Substitutions in a nanobody against a Polaribacter phosphohydrolase

The starting design is a nanobody that sits against a metal-dependent HD superfamily phosphohydrolase from Polaribacter, using its CDR3 loop and a neighbouring framework face, with smaller contacts from CDR1 and CDR2.

Target sequence: MLNLAKENEAFINDLDEVLFAIWFHDIIYKSRSKRNEKRSAKYALKKLKKFNFKELKKDKISNLILSTQKHKIIVDEDLDNAFLLDFDLAILGQNWDLYEDYTQKIRKEYRMFPNFLYIPARKKVLQGFLNREKLFFTEKYQDLFEQQARENLLKELNSYN

Starting nanobody: QVQLQESGGGLVQAGGSLRLSCAASGRTEDIDYMGWYRQAPGKERELVATISSDGSTNYADSVRGRFTIARDNAKNTVYLQMNSLNPEDTAVYYCNAIILGSRSGRMLDYWGQGTQVTVSS

Folding the sequences together gives this model.
């Protein structure tokens, strides 16, 4: 995600805020649940206060981190939130082997849920994506990944019969 | 958002009974499953019982016939009646709610803070 932010810095209004949100998201989110995302936002705000970075928009950083939990734009004053969410979904548009590895990691994250619960839930999530007019918020990421992501999602969905 | 508040845990002698309650608040109309999970020290959290929005129930084999899950739709509350308790039922019990088909690209799972159940021999 950091490399994607740097490749797109010309389109990002508040680059430091986006980079900070990515950094906290990546550090804390590795063995994640949805509750970890709230902890990341709270932790980031606490660290920012201790370092007294007055130039940083601390509320924007917190809202950017929280937006990844629901995959919904919270900060709509510019394109920064849209790009952050597209960076987060970029894995969906990778080749099938990288996508399949990602799906196995997701299954392991939810391993407390037996298949009779997990599979209907996962199928509904995949259908929800496929029912969207566009998966990615920015035109750049739509051009790069939209078709491959839809192919990956459909292939996974069909794997559940 | 959904918030879950558990109650009813405590200490009980083997062979006894407890009733756990979980009150849901917030966006409760979209909940597809509610359930109870438990975690004993040094073990992973495991399913105990679930109830779907249509009233269908499922139980872990270890509790089948002893535990009953029920829902009070008027109060948005789910109960777990635990009978014939044995020391192996000792754990922190967590209420869970699941909303399927979320916009986040992940399943939305909500958890309570947990309530301790201790069964003494």
């Amino acid at each position: 995600m950091l490399n994607l932010a740097k490749e797109n810095e010309a389109f990002i209004n508040d680059l430091d805020e986006v980079l900070f949100a990515i950094w906290f998201h990546d550090i804390i989110y590795k063995s994640r649940s949805k509750r970890n995302e709230k902890r990341s936002a709270k932790y980031a705000l606490k660290k920012l206060k201790k370092f007294n970075f007055k130039e940083l928009k601390k509320d924007k950083i917190s809202n950017l981190i929280l937006s990844t939990q629901k995959h919904k734009i919270i900060v709509d004053e510019d394109l920064d939130n849209a790009f952050l969410l597209d960076f987060d979904l970029a894995i969906l548009g990778q080749n099938w082997d990288l996508y399949e590895d990602y799906t196995q990691k997701i299954r392991k994250e939810y391993r407390m849920f037996p298949n009779f619960l997990y599979i209907p839930a996962r199928k509904k999530v995949l259908q929800g994506f496929l029912n969207r007019e566009k998966l990615f918020f920015t035109e750049k990421y739509q051009d790069l990944f939209e078709q491959q992501a839809r192919e990956n999602l459909l292939k996974e969905l069909n794997s559940y019969n | 958002q959904v918030q879950l508040q558990e109650s009813g845990g405590g200490l009980v002698q083997a062979g006894g009974s407890l009733r756990l309650s979980c009150a849901a608040s917030g966006r409760t109309e979209d909940i597809d499953y509610m359930g109870w999970y438990r975690q004993a020290p040094g073990k992973e959290r495991e399913l105990v019982a679930t109830i779907s929005s249509d009233g269908s129930t499922n139980y872990a084999d270890s509790v089948r016939g002893r535990f009953t899950i029920a829902r009070d739709n008027a109060k948005n509350t789910v109960y777990l009646q635990m009978n014939s308790l044995n020391p192996e039922d000792t754990a922190v019990y967590y209420c869970n709610a699941i909303i399927l088909g979320s916009r986040s690209g992940r399943m939305l799972d909500y958890w309570g803070q947990g309530t301790q159940v201790t069964v003494s021999s």

Every structure and outcome here comes from a structural model: these are plausible predictions that no experiment has checked. Residues are numbered sequentially along each chain, with no antibody scheme, and belong to the binder unless marked as the target's.

Tyr37, Ile98, Met107, Asp109 and Trp111 gather around target Phe113. Nearby, Leu47 rests on target Pro114, Asn58 on target Phe116, and Tyr33 on target Leu117. Salt bridges join Glu44 to target Arg111 and Arg106 to target Glu109, while Arg45, Arg103 and Arg106 each lie near a positive target side chain. This design is the first baseline, the standard against which a mutant is judged.

1. Problem: What does Arg103→Phe/Gly105→Leu/Met107→Phe do in CDR3? Solution: Predicted binding is stronger, and this mutant becomes the baseline. Gly105 only grazes the target, whereas leucine reaches target Leu89, Leu92 and Phe129 and makes a backbone hydrogen bond to target Arg122. Phe107 keeps methionine's partners, adding target Tyr118 and a backbone hydrogen bond to target Tyr110. Phe103 rests on target Lys70, giving up a backbone hydrogen bond to target Arg132 but removing a positive charge near target Lys72. Greater hydrophobic burial and less repulsion probably help, though the three substitutions share the credit.

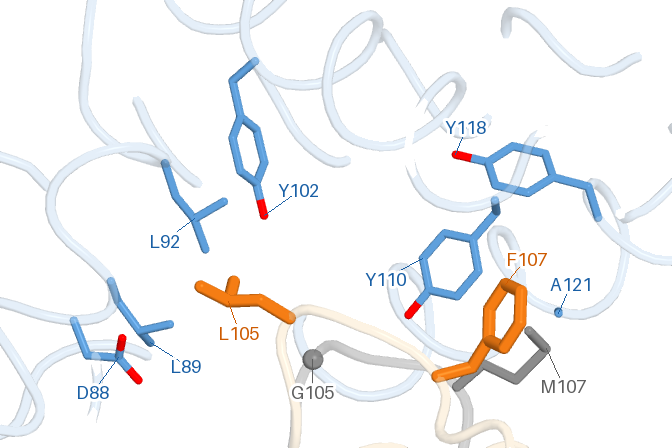
Met107→Phe and Gly105→Leu, with old side chains gray, new ones orange, and target residues including Leu89, Leu92, Tyr110 and Tyr118 blue. These views use one predicted model apiece and draw its polar contacts as dashes; the description keeps to bonds found in a majority of the models.

2. Problem: How does Ile98→Asp/Ser102→Glu/Arg106→His fare? Solution: It underperforms in silico, and the baseline stays. The model cannot place this mutant reliably, so no new contacts are available to explain why. Plausible costs are putting a charge where Ile98 meets target Phe113, and removing the arginine that pairs with target Glu109.

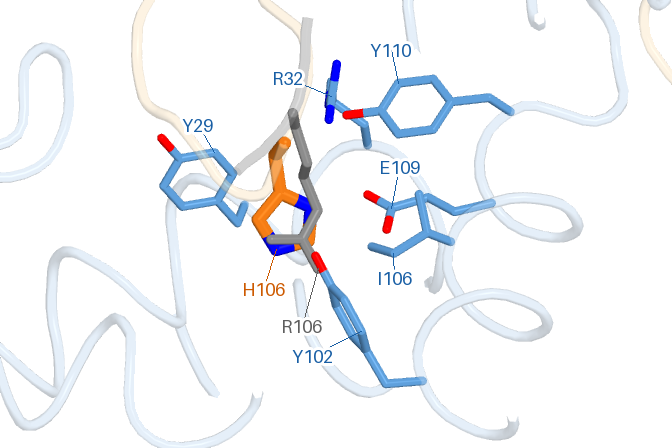
Arg106→His with target Ile106, Glu109 and Tyr110.

3. Problem: What follows from Arg27→Lys/Tyr33→Trp/Phe107→Tyr? Solution: Predicted affinity is lower, so nothing is kept. Again the pose is too uncertain to read. In the baseline, Arg27 has no lasting partner, Tyr33 lies on target Leu117, and Phe107 sits among target aromatic rings. A larger ring at 33 or an added hydroxyl at 107 might fit poorly, but that is conjecture.

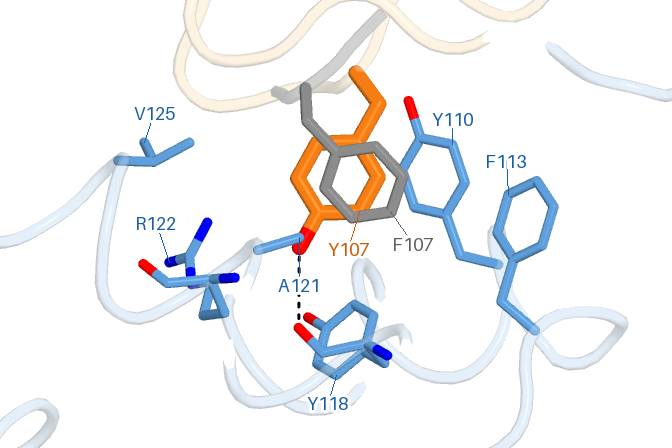
Phe107→Tyr with target Tyr110, Phe113, Tyr118 and Ala121.

4. Problem: Where does Ile98→Met/Arg106→Asn leave the design? Solution: Predicted binding is essentially unchanged, and the baseline stands. Methionine covers target Phe113 as isoleucine does. Asn106 moves to target Tyr29, leaving target Ile106 and Tyr110 and the salt bridge to target Glu109. Phe103 gains target Gly128, while Leu105 loses its backbone hydrogen bond. The salt bridge therefore appears dispensable in this setting.

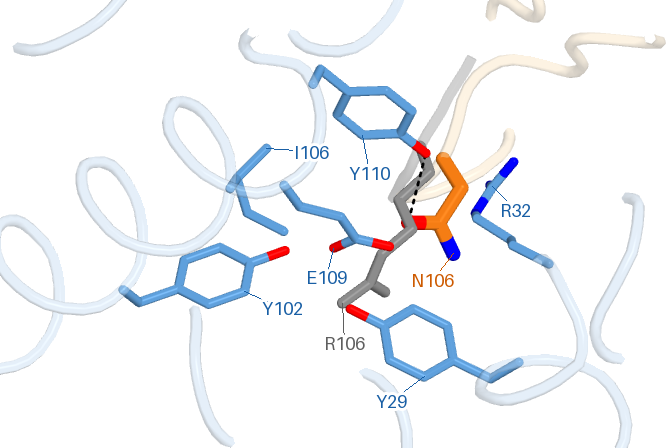
Arg106→Asn with target Tyr29, Ile106, Glu109 and Tyr110.

5. Problem: What is the effect of Tyr33→Trp/Arg106→Lys/Asp109→Glu? Solution: The mutant has weaker predicted binding and is set aside. Trp33 and Lys106 retain their predecessors' partners. Binder Glu109 keeps the baseline's salt bridge to target Arg32, but the pose shifts, and both it and Trp111 leave target Phe113. Uncovering that ring may outweigh the new contacts made by Arg45 and Phe107.

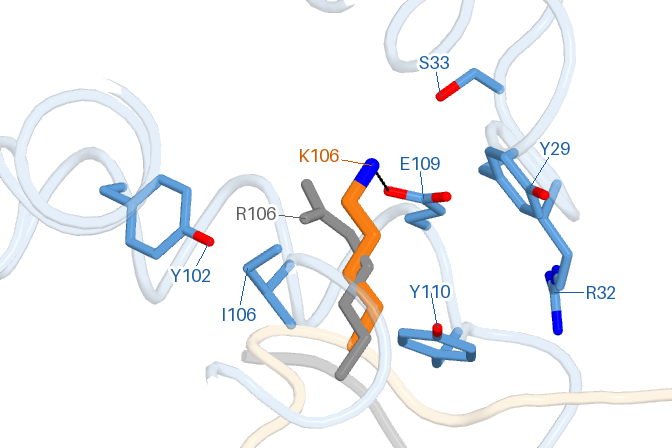
Arg106→Lys with target Arg32, Ile106, Glu109 and Tyr110.

6. Problem: How does Asn58→His/Arg106→Ile compare with the baseline? Solution: It outperforms the baseline in silico, and both substitutions carry forward. His58 stays on target Phe116. The new isoleucine trades the salt bridge for a place among target Tyr110, Tyr118, Ala121 and Arg122. As the binder repositions, Phe103 gains target Leu89, Phe129 and Arg132, while Asn96 and Leu100 lose contacts. The added nonpolar packing may explain the gain, but neither substitution is tested alone.

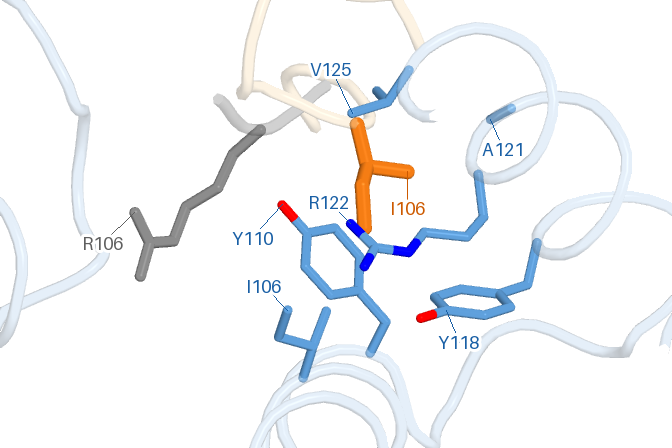
Arg106→Ile, with the old binder laid onto the new pose, beside target Tyr110, Tyr118, Ala121 and Arg122.

7. Problem: What happens with Ser104→His/Ile106→Arg/Leu108→Pro? Solution: Predicted affinity is higher, making this the baseline. The pose shifts again. Where Ser104 lies on target Phe129, histidine hydrogen-bonds to target His25, Tyr29 and Asp88, touches target Glu37 and Thr68, and forms a backbone-to-backbone hydrogen bond with target Gln69. Its ring can both donate and accept hydrogen bonds, which plausibly suits this polar pocket. The restored Arg106 recovers its salt bridge and adds a hydrogen bond to target Tyr102. Phe103 leaves target Leu89 and Phe129. Pro108 has no regular partner, so any contribution is presumably through loop shape.

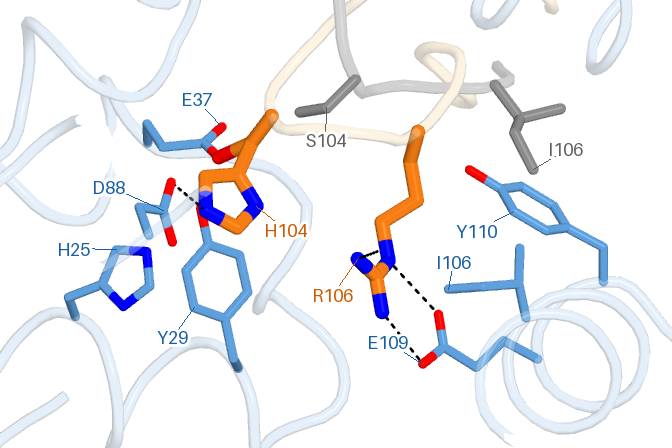
Ile106→Arg and Ser104→His with target His25, Tyr29, Asp88 and Glu109.

8. Problem: What comes of Tyr33→Phe/Phe103→Ser/Phe107→Leu? Solution: Predicted binding is much weaker, and the mutant is dropped. Phe33 still meets target Leu117, but Ser103 loses phenylalanine's packing against target Arg35, Glu37 and Gln69. Leu107 keeps the backbone hydrogen bond while exchanging target Phe113 for target Arg122, and His104 loses its bond to target His25. Removing two aromatic rings probably leaves CDR3 less well seated.

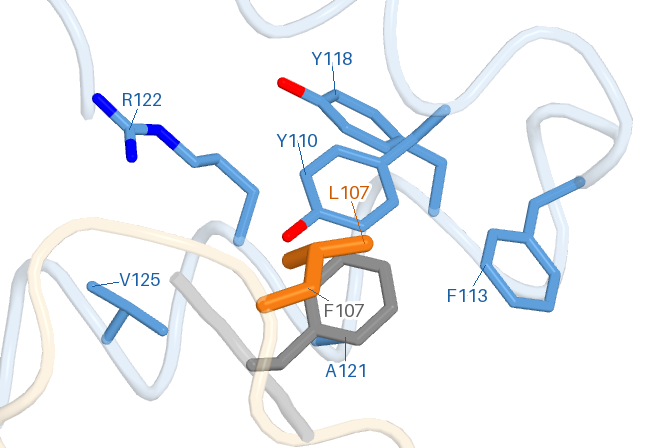
Phe107→Leu with target Tyr110, Phe113, Tyr118 and Arg122.

9. Problem: How does the design respond to Leu100→Met/Gly101→Gln/Leu105→Val? Solution: The mutant underperforms in silico and is not adopted. Met100 extends from target Ala121 to target Pro120 and Lys124, while Gln101, like glycine, only skims the surface. The shorter Val105 no longer reaches target Leu89, and His104 slips off target Glu37 and Thr68. Poorer filling at the loop's centre may cost more than extra contact at its edge returns.

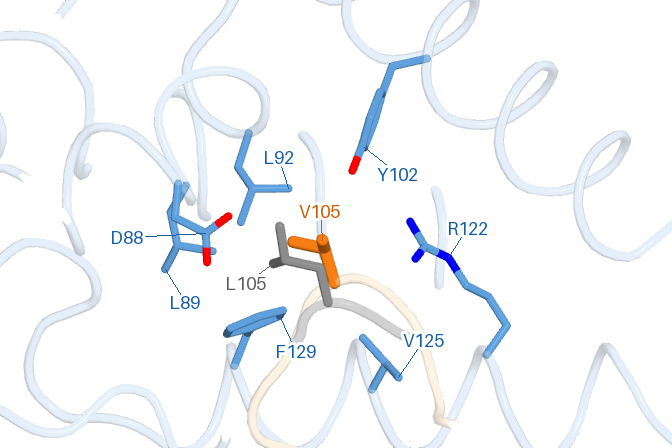
Leu105→Val with target Leu89, Leu92 and Phe129.

10. Problem: What does His58→Tyr/Leu100→Phe/Leu105→Pro bring? Solution: It brings far lower predicted affinity, so the baseline holds. Tyr58 keeps target Phe116, and Phe100 adds target Pro120 and Lys124. Pro105 loses target Leu92, while Phe103 leaves target Gln69 and His104 loses its bond to target His25. Proline restricts the backbone, which could disturb its neighbours as well as its own packing.

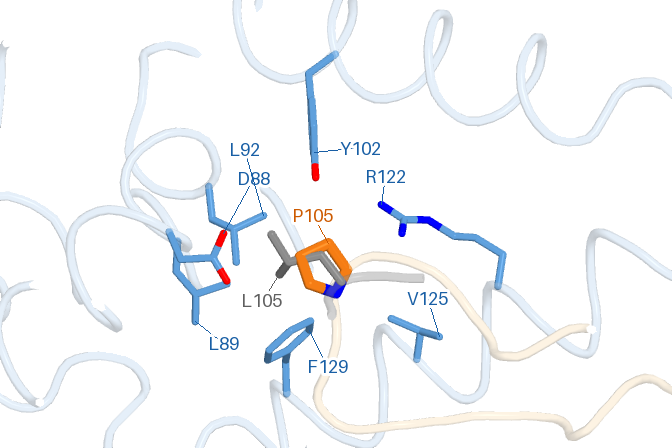
Leu105→Pro with target Leu89, Leu92, Arg122 and Phe129.

11. Problem: Where does Tyr33→Val/Leu105→His/Phe107→Arg stand? Solution: It underperforms by a wide margin in silico and is discarded. Val33 still touches target Leu117. His105 abandons leucine's hydrophobic partners for target Tyr102, and Arg107 keeps only the backbone hydrogen bond to target Tyr110. The binder shifts, and a new salt bridge from Asp32 to target Lys124 evidently fails to compensate. Polar side chains seem poorly matched to these two largely nonpolar sites.

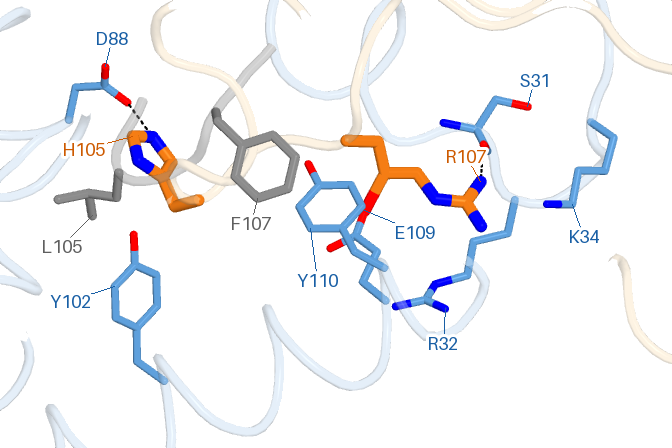
Phe107→Arg and Leu105→His, with the old binder laid onto the new pose, near target Tyr102, Glu109 and Tyr110.

12. Problem: What results from Asn96→Thr/Leu105→Val? Solution: Much weaker predicted binding leaves the baseline in place. Thr96 hardly reaches target Phe113, on which asparagine rests, and Tyr37 also leaves that ring as the pose changes. Val105 again loses target Leu89, though it gains target Tyr102. The drop exceeds that of the earlier valine mutant, perhaps because two patches loosen together, but the accompanying substitutions differ.

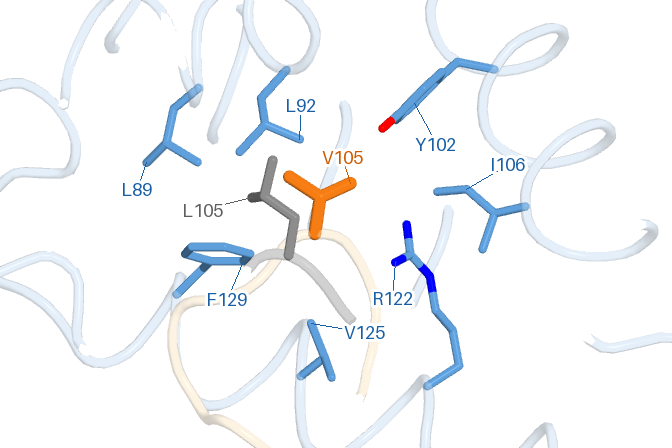
Leu105→Val with target Leu89, Leu92, Tyr102 and Phe129.

13. Problem: How does His104→Tyr/Arg106→Leu perform? Solution: Its predicted affinity is far lower, and neither substitution is kept. Tyr104 loses histidine's whole hydrogen-bond network and merely brushes the target. Leu106 still lies against target Ile106 and Tyr110 but cannot make arginine's polar bonds. Since earlier mutants tolerate uncharged residues at 106, the loss of histidine is the likelier cause, although those mutants come from a different baseline.

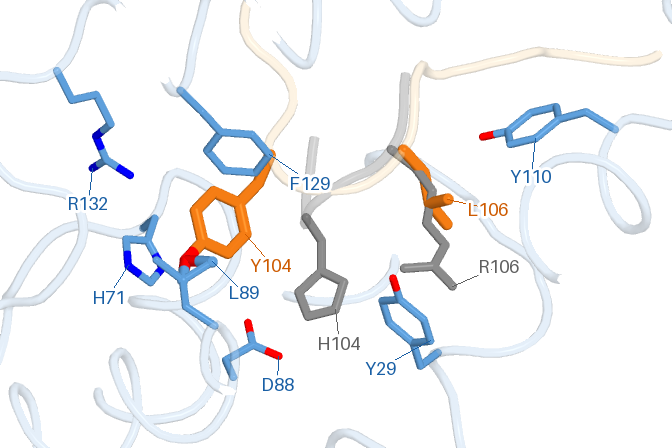
His104→Tyr and Arg106→Leu with target Tyr29, Asp88, Tyr110 and Phe129.

14. Problem: What is the outcome of Leu105→Pro/Arg106→Lys? Solution: In silico it underperforms heavily, and the baseline remains. Lys106 preserves the salt bridge and moves its hydrogen bond from target Tyr102 to target Tyr29. Pro105 again loses target Leu92, and in the shifted pose Ser102, Phe103 and His104 each give up a contact. Seeing the same losses in both proline mutants casts suspicion on that substitution.

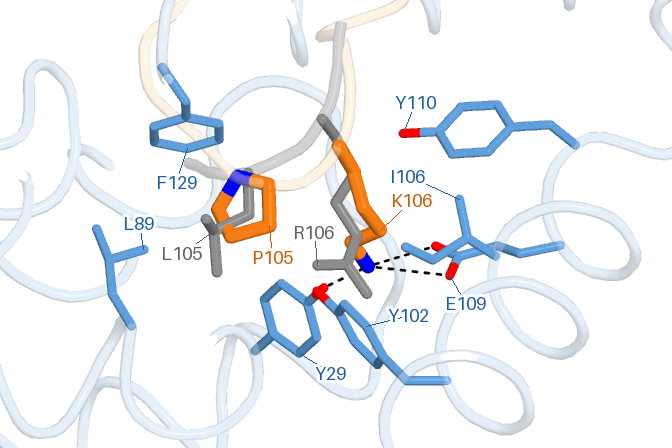
Arg106→Lys and Leu105→Pro with target Tyr29, Leu89, Glu109 and Phe129.

15. Problem: What does the model make of His58→Ile/Phe103→Leu/His104→Arg? Solution: Binding is predicted to be weaker, so the mutant goes no further. Ile58 keeps target Phe116, and Leu103 moves to target Lys70 and Gly128. Arg104 forms a salt bridge with target Glu37 but lacks histidine's hydrogen bonds to target His25, Tyr29 and Asp88. A long, flexible cation apparently makes an imperfect substitute for the compact ring.

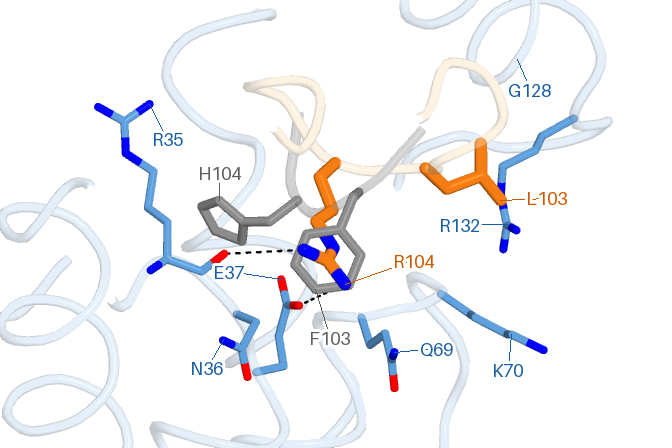
His104→Arg and Phe103→Leu with target Glu37, Gln69, Lys70 and Gly128.

16. Problem: How does Ser56→Arg/His58→Tyr/His104→Ser turn out? Solution: Predicted affinity is lower than the baseline's, and the substitutions are left behind. Position 56 has no consistent contact before or after, and Tyr58 stays on target Phe116. Ser104 retains only the hydrogen bond to target Tyr29, and Arg106 loses its bond to target Tyr102. Serine is probably too small to span the polar pocket.

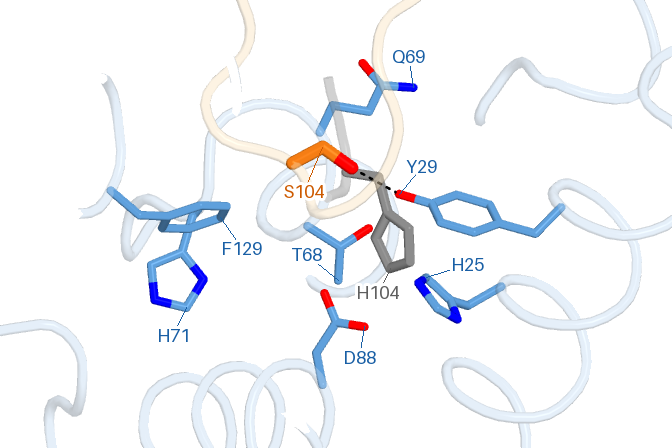
His104→Ser with target His25, Tyr29, Thr68 and Asp88.

17. Problem: What changes with His104→Asn/Leu105→Arg? Solution: This mutant underperforms in silico, and the baseline is retained. Asn104 makes only glancing contact. Arg105 loses target Leu92 but keeps target Leu89 and Phe129 and forms a salt bridge with target Asp88. Its hydrocarbon stem may partly stand in for leucine, yet the new charge pair does not appear to repay the loss of histidine's network.

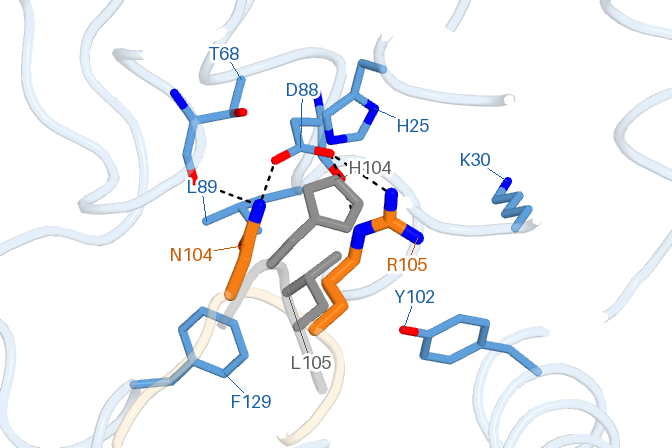
Leu105→Arg and His104→Asn with target His25, Asp88, Leu89 and Phe129.

The best design overall is mutant 7, which differs from the start by Asn58→His/Arg103→Phe/Ser104→His/Gly105→Leu/Met107→Phe/Leu108→Pro. Its predicted binding is far stronger than the starting design's, and its interface is modelled with moderate confidence.

Final nanobody: QVQLQESGGGLVQAGGSLRLSCAASGRTEDIDYMGWYRQAPGKERELVATISSDGSTHYADSVRGRFTIARDNAKNTVYLQMNSLNPEDTAVYYCNAIILGSFHLRFPDYWGQGTQVTVSS

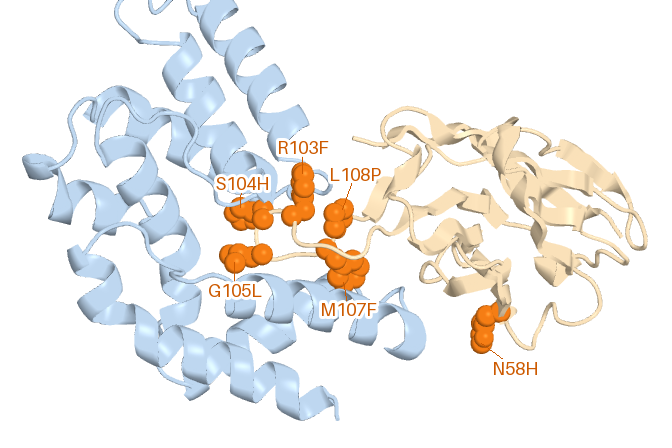
The whole final complex, with the target pale blue, the binder pale orange, and side chains that differ from the start as orange spheres.

What, then, does this target want from a binder? The predictions favor a CDR3 that places polar and hydrophobic side chains in adjacent sites, although every mutant combines substitutions and individual roles remain inferences. Position 104 is best served by histidine, bonding to target His25, Tyr29 and Asp88. Position 105 favors leucine, which spans target Leu89, Leu92 and Phe129. Phenylalanine suits 107, among target Tyr110, Phe113 and Tyr118, and is also favored at 103. Arg106 pairs with target Glu109 in the final design, though asparagine and isoleucine are tolerated there in an earlier setting. Beyond this stretch, the predictions favor keeping Tyr37, Asn96, Ile98, Asp109 and Trp111 around target Phe113.

They disfavor replacing His104, putting valine, proline or a polar residue at 105, removing the rings at 103 and 107, and loosening the cluster around target Phe113. In these models, neither extra packing at position 100 nor a new salt bridge makes up for disturbing those central contacts.